Fitting an antibody to a CdiI immunity protein

How does an antibody grip a patch where greasy side chains lie among charges and exposed backbone? It needs to cover the nonpolar surface while finding partners for the polar groups it takes away from water. That is the problem posed by our target, a CdiI immunity protein domain-containing protein from Pseudomonas.

Target sequence: MNPPLTELQQFFGGYFNQDWLEDHPTADNVIDSFLTDSDEDTIIIVKTEILELIASYTNEVNLQKNLLEEQYCFYYYPFEWTSGLSWLRHIVSKFDSHLLNARAKAERRT

Starting antibody Fv: VH: EVQLVESGGGLVQPGGSLRLSCAASGFTFSDYPIHWVRQAPGKGLEWLGEIYAKSGRIDYADSVKGRFTISADTSKNTAYLQMNSLRAEDTAVYYCARLRGLSLPLELAYWGQGTLVTVSS VL: DIQMTQSPSSLSASVGDRVTITCRASQDIYNFLAWYQQKPGKAPKLLIYSANKLASGVPSRFSGSGSGTDFTLTISSLQPEDFATYYCQQGYNGPLTFGQGTKVEIK

This is the structural model for those sequences.
């Protein structure tokens, strides 16, 4: 029995696939697209898995390989980020901002 | 349509300086790394460096580090290659090229026509 | 830096011949290998990307194969317009590196 793809693998492999440039000109646009498409529970799960990835890696070369080989991410982050860790922390920051705004909007409705 | 046009090539004496320009059109200049590649007469392709204007990231080949400077003016959609302390072995056609984007694989999908630099007494 | 080694440096072949050019990377680059064609006096033109995918407008007589460290460009039936120099380039990681080129001469 093959294990199902993790939510992290579905995030990176789905949104940062080989053809992601056809839909979005920038990586931040891709991240924003995921945040718009996804419910809060999915975003929290992916955030948790990103934090686990951050905690698991101290070597940049190994993190870069993991993002490609295990997470299926085709974004070449070294042009924009000094390390994979710095990019992953940026993603978490964007997720946190989105979650804060979504809860503020939900409170206004109630 | 994506276009890249190099200019500024010419004849220069050893020890001299020259600035090449790469004028870009048909895309948002700051969204794509611009690469410099040269080719000496009868020789292969040599990567010289790149600039990504949005982040300010600049990288150089070891062979030119310290002598060449890459820069960009996003208001003019232009990348520059400042070449100092020129030597005879710097004689080449100089190309600018653009990646398809920030996606793997890194491929140079768009090339300019090249500009010839001749370093000779 | 990832070193790219092409073989042969040059070859001569007749129209209609099957031609193969090899490229070897100094480390695993997966399928992130591009091939360029350059005709005299012109800029290089992207021919093959991702080891085996034809760029737009490239004739089907061109094909690419390989993964990991060993790659091949094949011209199944050489045409007079295929007189050119061919370069491989790894697209896995910066700095970008090229093979030294293979000059194809038509007899």

Numbering runs sequentially along each chain. Antibody residues are marked VH or VL, and unmarked residues are the target's. At the start, the VH CDR-H2 loop sits by F79 and E80, CDR-H3 follows the backbone from F74 to Y76, and VL covers L68 and E69. All structures and binding effects here are computed estimates, awaiting experimental confirmation.

1. Problem: Do L to Y at VH position 106 and F to M at VL position 32 leave predicted affinity intact? Solution: No, it drops sharply. VH L106 rests against Y76 and VL F32 against L68 and F74, but the mutant has no reliable modelled pose. Either added bulk or the lost ring could spoil the fit.

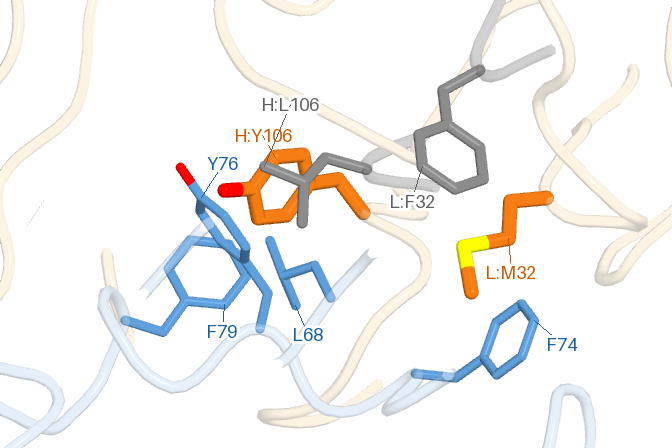
VH L106Y and VL F32M near L68, F74 and Y76, with old side chains gray, new ones orange and target residues blue. Each close-up shows one of several predicted models, with close polar atoms joined by dashes; the description keeps to bonds found in a majority of the models.

2. Problem: Indicate whether Y to N at VH position 52 and L to I at VH position 102 raise, lower or preserve predicted binding. Solution: They lower it greatly, leaving the pose uncertain. Both original side chains lean on F79 and E80. Asparagine offers less surface, and isoleucine's branching might disturb the backbone hydrogen bond from VH 102 to Y76.

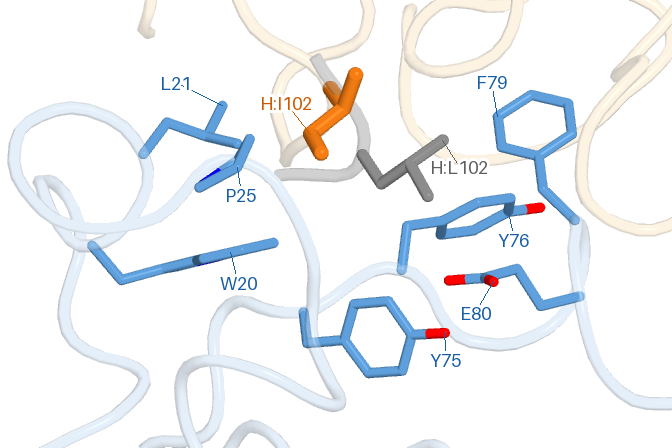
VH L102I laid onto the earlier pose, near Y75, Y76, F79 and E80.

3. Problem: Are Y to V at VL position 30 and Y to F at VL position 92 bad news for predicted binding? Solution: Yes, it weakens. VL V30 still touches E69 but loses the tyrosine's hydrogen bond to it and its contact with L68. VL F92 keeps touching L68. The cost cannot be assigned to either mutation alone.

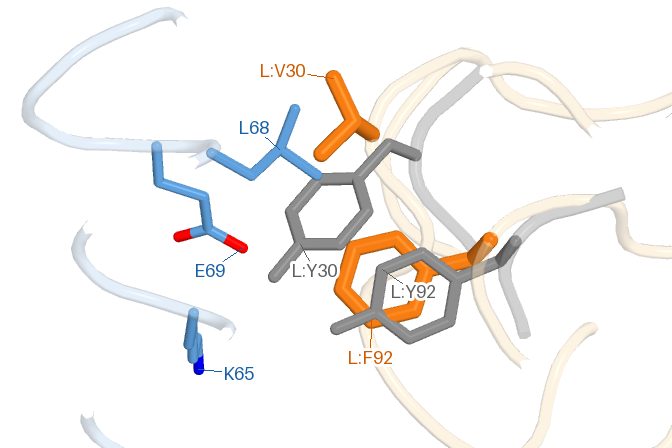
VL Y30V and Y92F near K65, L68 and E69.

4. Problem: Would you expect L to F at VH position 99, L to T at VH position 104 and F to Y at VL position 32 to loosen the modelled hold? Solution: Yes, severely, and no dependable pose emerges. The original residues cover F79, L68, Y76 and F74, so much of the nonpolar contact surface is reshaped at once.

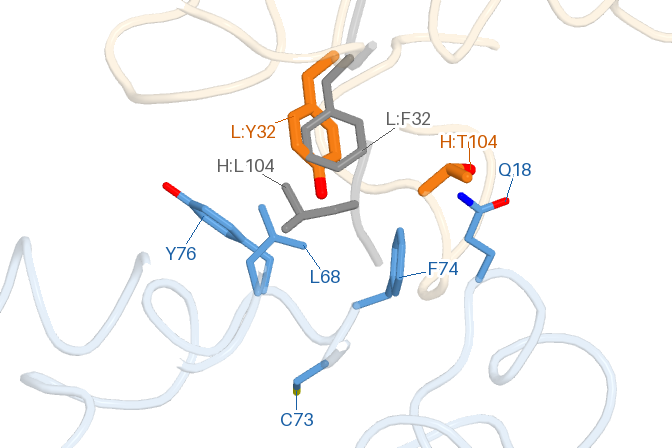
VH L104T and VL F32Y laid onto the earlier pose, near L68, F74 and Y76.

5. Problem: Do L to I at VH position 106 and Y to W at VL position 92 leave predicted affinity intact? Solution: No, it falls steeply, and the antibody cannot be placed with confidence. The originals touch Y76 and L68, respectively. Both replacements are hydrophobic, so shape may be the trouble.

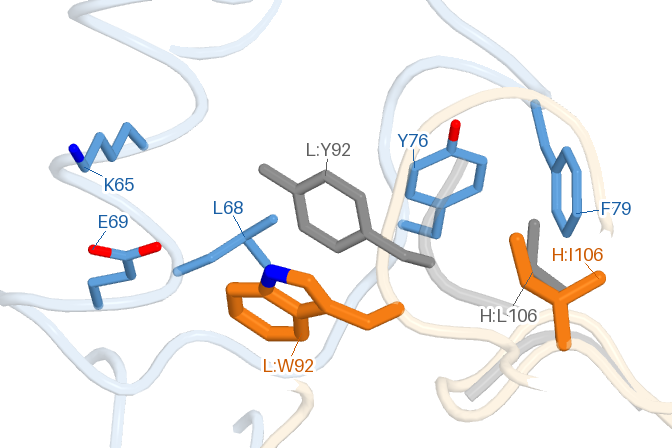
VH L106I and VL Y92W near L68, E69 and Y76.

6. Problem: Does G to N at VL position 94 raise, lower or preserve predicted binding? Solution: It lowers it. The backbone hydrogen bond to Y76 survives, but the new side chain adds no contact. VL Y30 slips off L68 while VH gains contacts with E80 and Q18, which leaves no clear explanation.

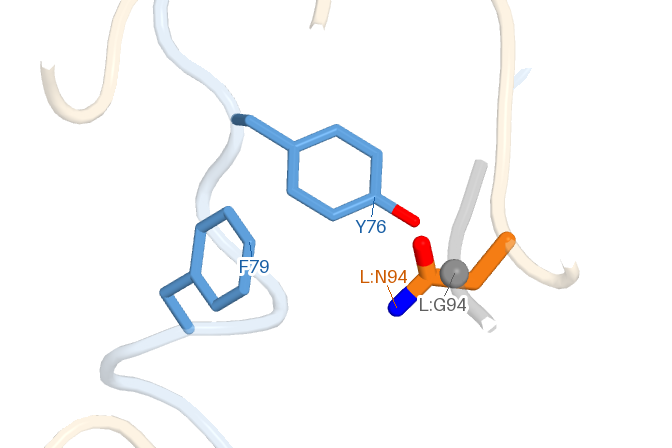
VL G94N near Y76 and F79.

7. Problem: Are R to K at VH position 57, L to Y at VH position 104 and G to N at VL position 94 bad news for predicted binding? Solution: No, they are good news, and all three enter the best design so far. VH Y104 keeps the leucine's contacts, adds packing against F74 and Y75, and hydrogen-bonds to Q64. Tyrosine can cover rings while offering a polar tip. VH K57 retains the bond to the P78 backbone and now lies against F79 and E80. Since VL N94 hurts alone, the VH mutations probably supply the gain.

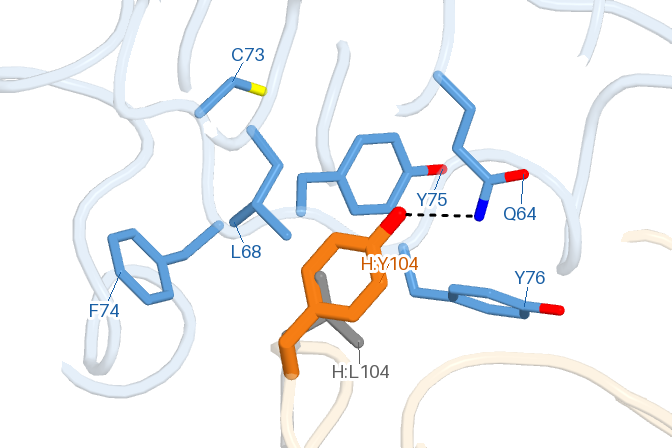
VH L104Y near Q64, L68, F74, Y75 and Y76.

8. Problem: Would you expect L to Q at VH position 106 and Y to T at VL position 30 to loosen the modelled hold? Solution: Yes, by a lot. VH Q106 still meets Y76 and F79, but puts a polar amide against their rings. VL T30 leaves L68 and only grazes E69.

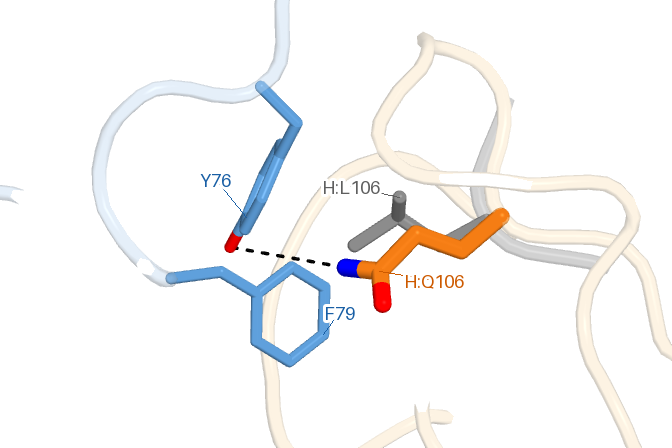
VH L106Q near Y76 and F79.

9. Problem: Does Y to I at VH position 104 leave predicted affinity intact? Solution: No, it plunges. Isoleucine keeps L68, Y76 and the backbone bond to F74, but loses the Q64 hydrogen bond and the packing on F74 and Y75. This single mutation shows the tyrosine's value, which probably comes from its reach and hydroxyl.

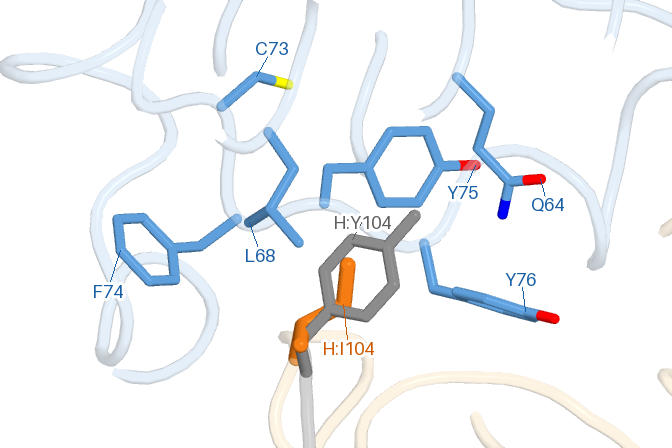
VH Y104I near Q64, F74, Y75 and Y76.

10. Problem: Indicate whether Y to T at VL position 30, on its own, raises, lowers or preserves predicted binding. Solution: It roughly preserves it, and is not carried forward. Threonine gives up L68 and most contact with E69, but VL Y92 picks up a hydrogen bond to E69, perhaps compensating. That points to VH Q106 as the main liability in mutant 8.

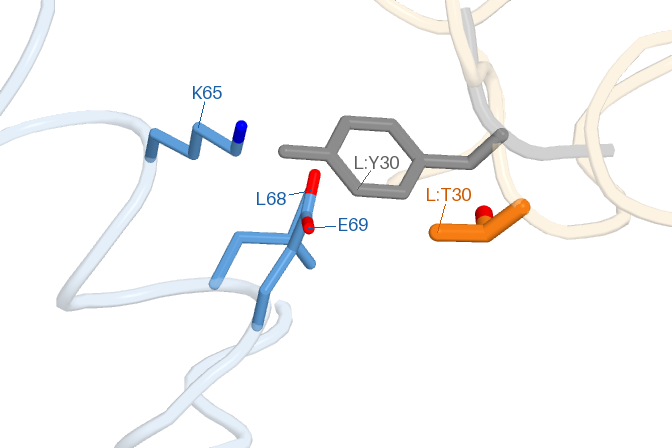
VL Y30T near K65, L68 and E69.

11. Problem: Are L to F at VH position 102 and S to K at VH position 103 bad news for predicted binding? Solution: Yes, very bad, with no trustworthy pose. VH L102 nestles against W20, L21 and F79, while little VH S103 hydrogen-bonds to W20 and the backbones of Q18 and F74. Larger side chains may not fit here.

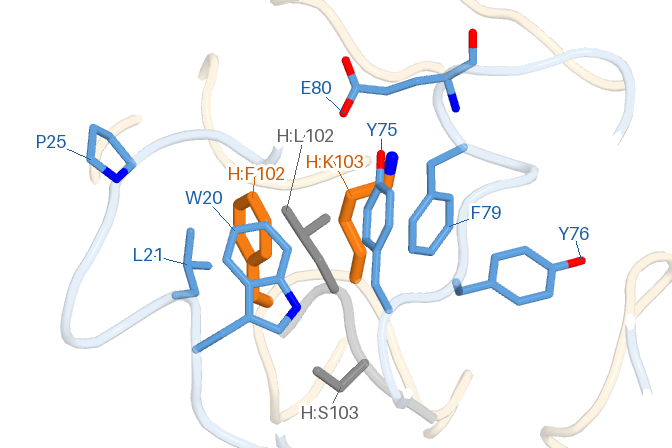
VH L102F and S103K laid onto the earlier pose, near W20, L21 and F79.

12. Problem: Would you expect E to F at VH position 107 and Y to L at VL position 30 to loosen the modelled hold? Solution: No, they tighten it, and both join the best design so far. VL L30 covers L68 and E69 as tyrosine does, and VL Y92 bonds to E69. VH 107 has no lasting target contact before or after. Removing its charge might help beside an acidic target, but the contacts do not settle the cause.

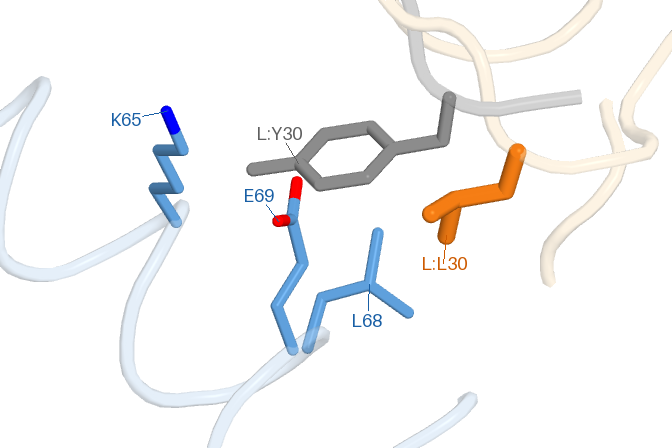
VL Y30L near K65, L68 and E69.

13. Problem: Does P to L at VL position 95 leave predicted affinity intact? Solution: Affinity actually increases, making this the best design so far. Neither residue steadily touches the target, but neighboring VL N94 gains packing and another hydrogen bond with Y76. Removing proline's constraint plausibly lets CDR-L3 settle closer.

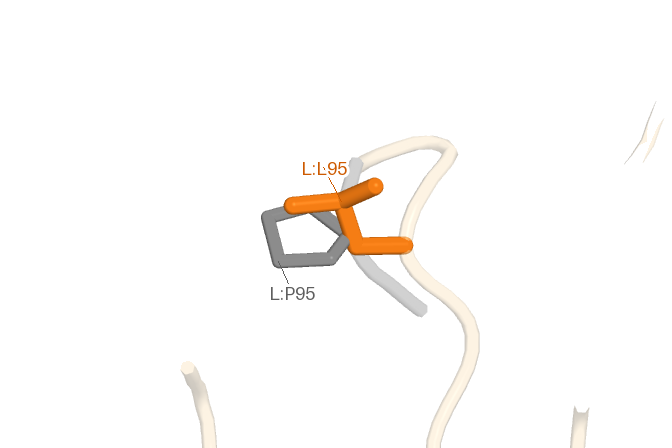
VL P95L, with no target residue close enough to draw.

14. Problem: Do K to N at VH position 57, L to F at VH position 102 and Y to F at VH position 104 raise, lower or preserve predicted binding? Solution: They lower it greatly. Both phenylalanines keep their predecessors' packing, but VH F104 has no hydroxyl for Q64. VH N57 leaves P78 and only brushes F79, and VH S55 loses its bond to the F79 backbone. These losses may add up.

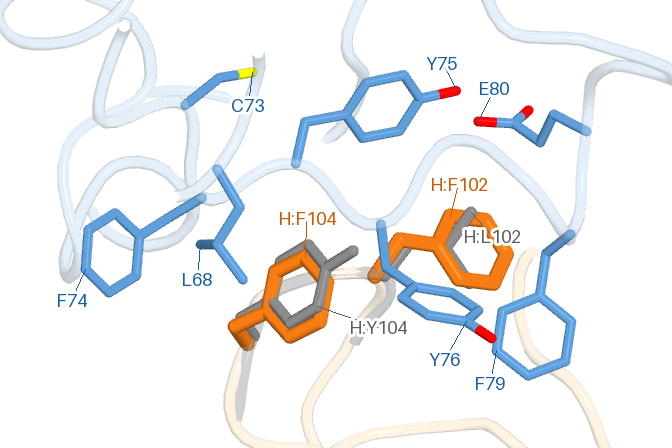
VH L102F and Y104F near F74, Y75, Y76 and F79.

15. Problem: Are K to Y at VH position 54, Y to Q at VL position 92 and N to Y at VL position 94 bad news for predicted binding? Solution: Yes, it declines. VH 54 hardly reaches E80 either way. VL Q92 drops the hydrogen bond to E69, and VL Y94 keeps its packing and backbone bond but loses the extra bond to Y76. The missing polar links are a likely cause.

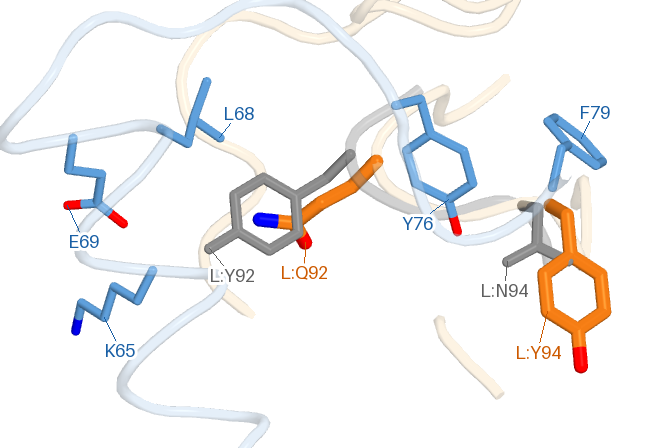
VL Y92Q and N94Y near E69, Y76 and F79.

16. Problem: Would you expect S to T at VH position 103, Y to A at VH position 104 and L to I at VL position 30 to loosen the modelled hold? Solution: Yes, markedly. VH A104 retains only its backbone bond to F74, while VH T103 keeps W20 but loses L21 and the F74 backbone. VL I30 preserves its contacts, so suspicion falls on CDR-H3.

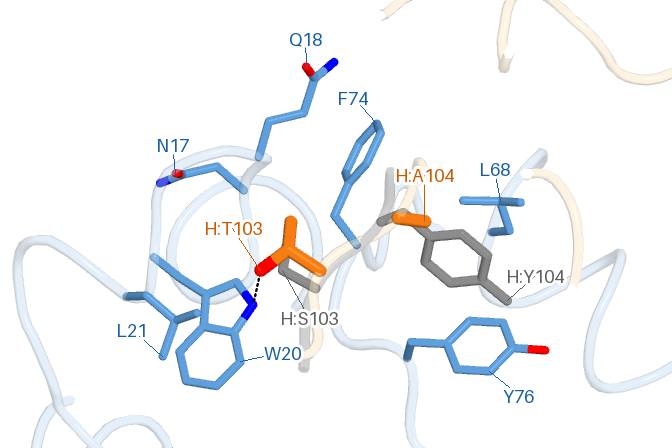
VH S103T and Y104A near W20, L21, F74 and Y76.

17. Problem: Do L to P at VH position 106 and Y to R at VL position 92 leave predicted affinity intact? Solution: No, it drops heavily. VH P106 lets go of Y76 and F79, and VH L99 also leaves F79. VL R92 trades a hydrogen bond to E69 for a salt bridge, but approaches the positive K65. Even with another new salt bridge, from VH R100 to D19, charge pairing apparently cannot offset the damage.

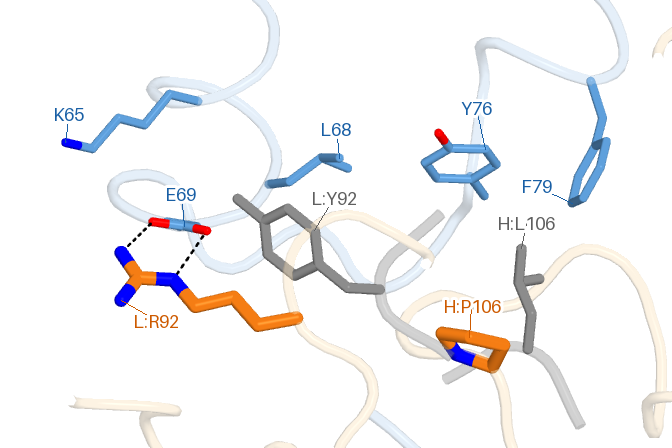
VH L106P and VL Y92R near K65, E69, Y76 and F79.

18. Problem: Indicate whether R to W at VH position 100 and L to P at VH position 106 raise, lower or preserve predicted binding. Solution: They lower it greatly. Tryptophan rests on L21, which arginine only skims, but VH P106 loses F79 and keeps just Y76. VH S55 also loses its bond to the F79 backbone. Proline may distort CDR-H3 in both mutants that carry it.

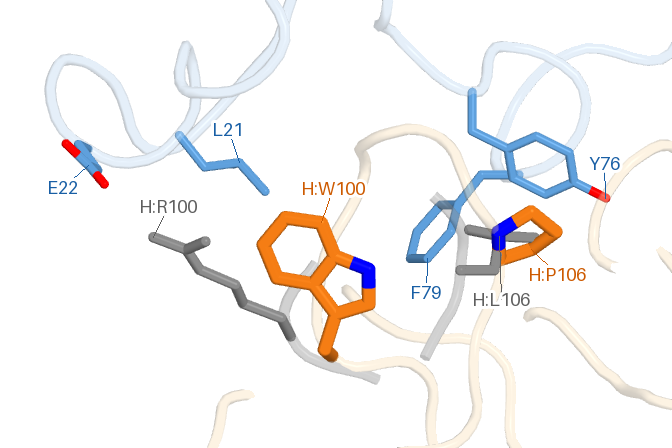
VH R100W and L106P near L21, Y76 and F79.

The best design overall is mutant 13, with a confidently modelled interface and far better predicted binding than the start. It carries VH K57, Y104 and F107, and VL L30, N94 and L95.

Final sequence: VH: EVQLVESGGGLVQPGGSLRLSCAASGFTFSDYPIHWVRQAPGKGLEWLGEIYAKSGKIDYADSVKGRFTISADTSKNTAYLQMNSLRAEDTAVYYCARLRGLSYPLFLAYWGQGTLVTVSS VL: DIQMTQSPSSLSASVGDRVTITCRASQDILNFLAWYQQKPGKAPKLLIYSANKLASGVPSRFSGSGSGTDFTLTISSLQPEDFATYYCQQGYNNLLTFGQGTKVEIK

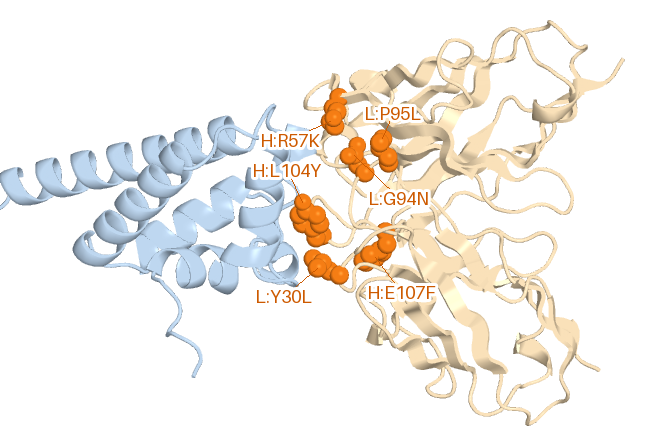
The final complex, with target pale blue, antibody pale orange and side chains that differ from the start as orange spheres.

So what does this target want? The predictions favor close cover for its aromatic stretch from F74 to F79, pinned by backbone hydrogen bonds from VH 102 and 104. The clearest preference is tyrosine at VH 104, spanning L68 and F74 to Y76 while bonding to Q64. Leucines at VH 99, 102 and 106, with VH Y52 and K57, surround F79. Small, polar VH S103 suits W20 and the F74 backbone.

On VL, the models favor F32 against L68 and F74, a hydrogen-bonding Y92 for E69, and N94 against Y76, helped by leucine in place of proline next door. VL 30 is more forgiving, with leucine in the best design.

The predictions discourage shrinking VH 104, enlarging VH 102 and 103, putting a polar residue or proline at VH 106, and bringing positive charge near K65. Most of these warnings come from combined mutations, so they are less certain than the preference at VH 104.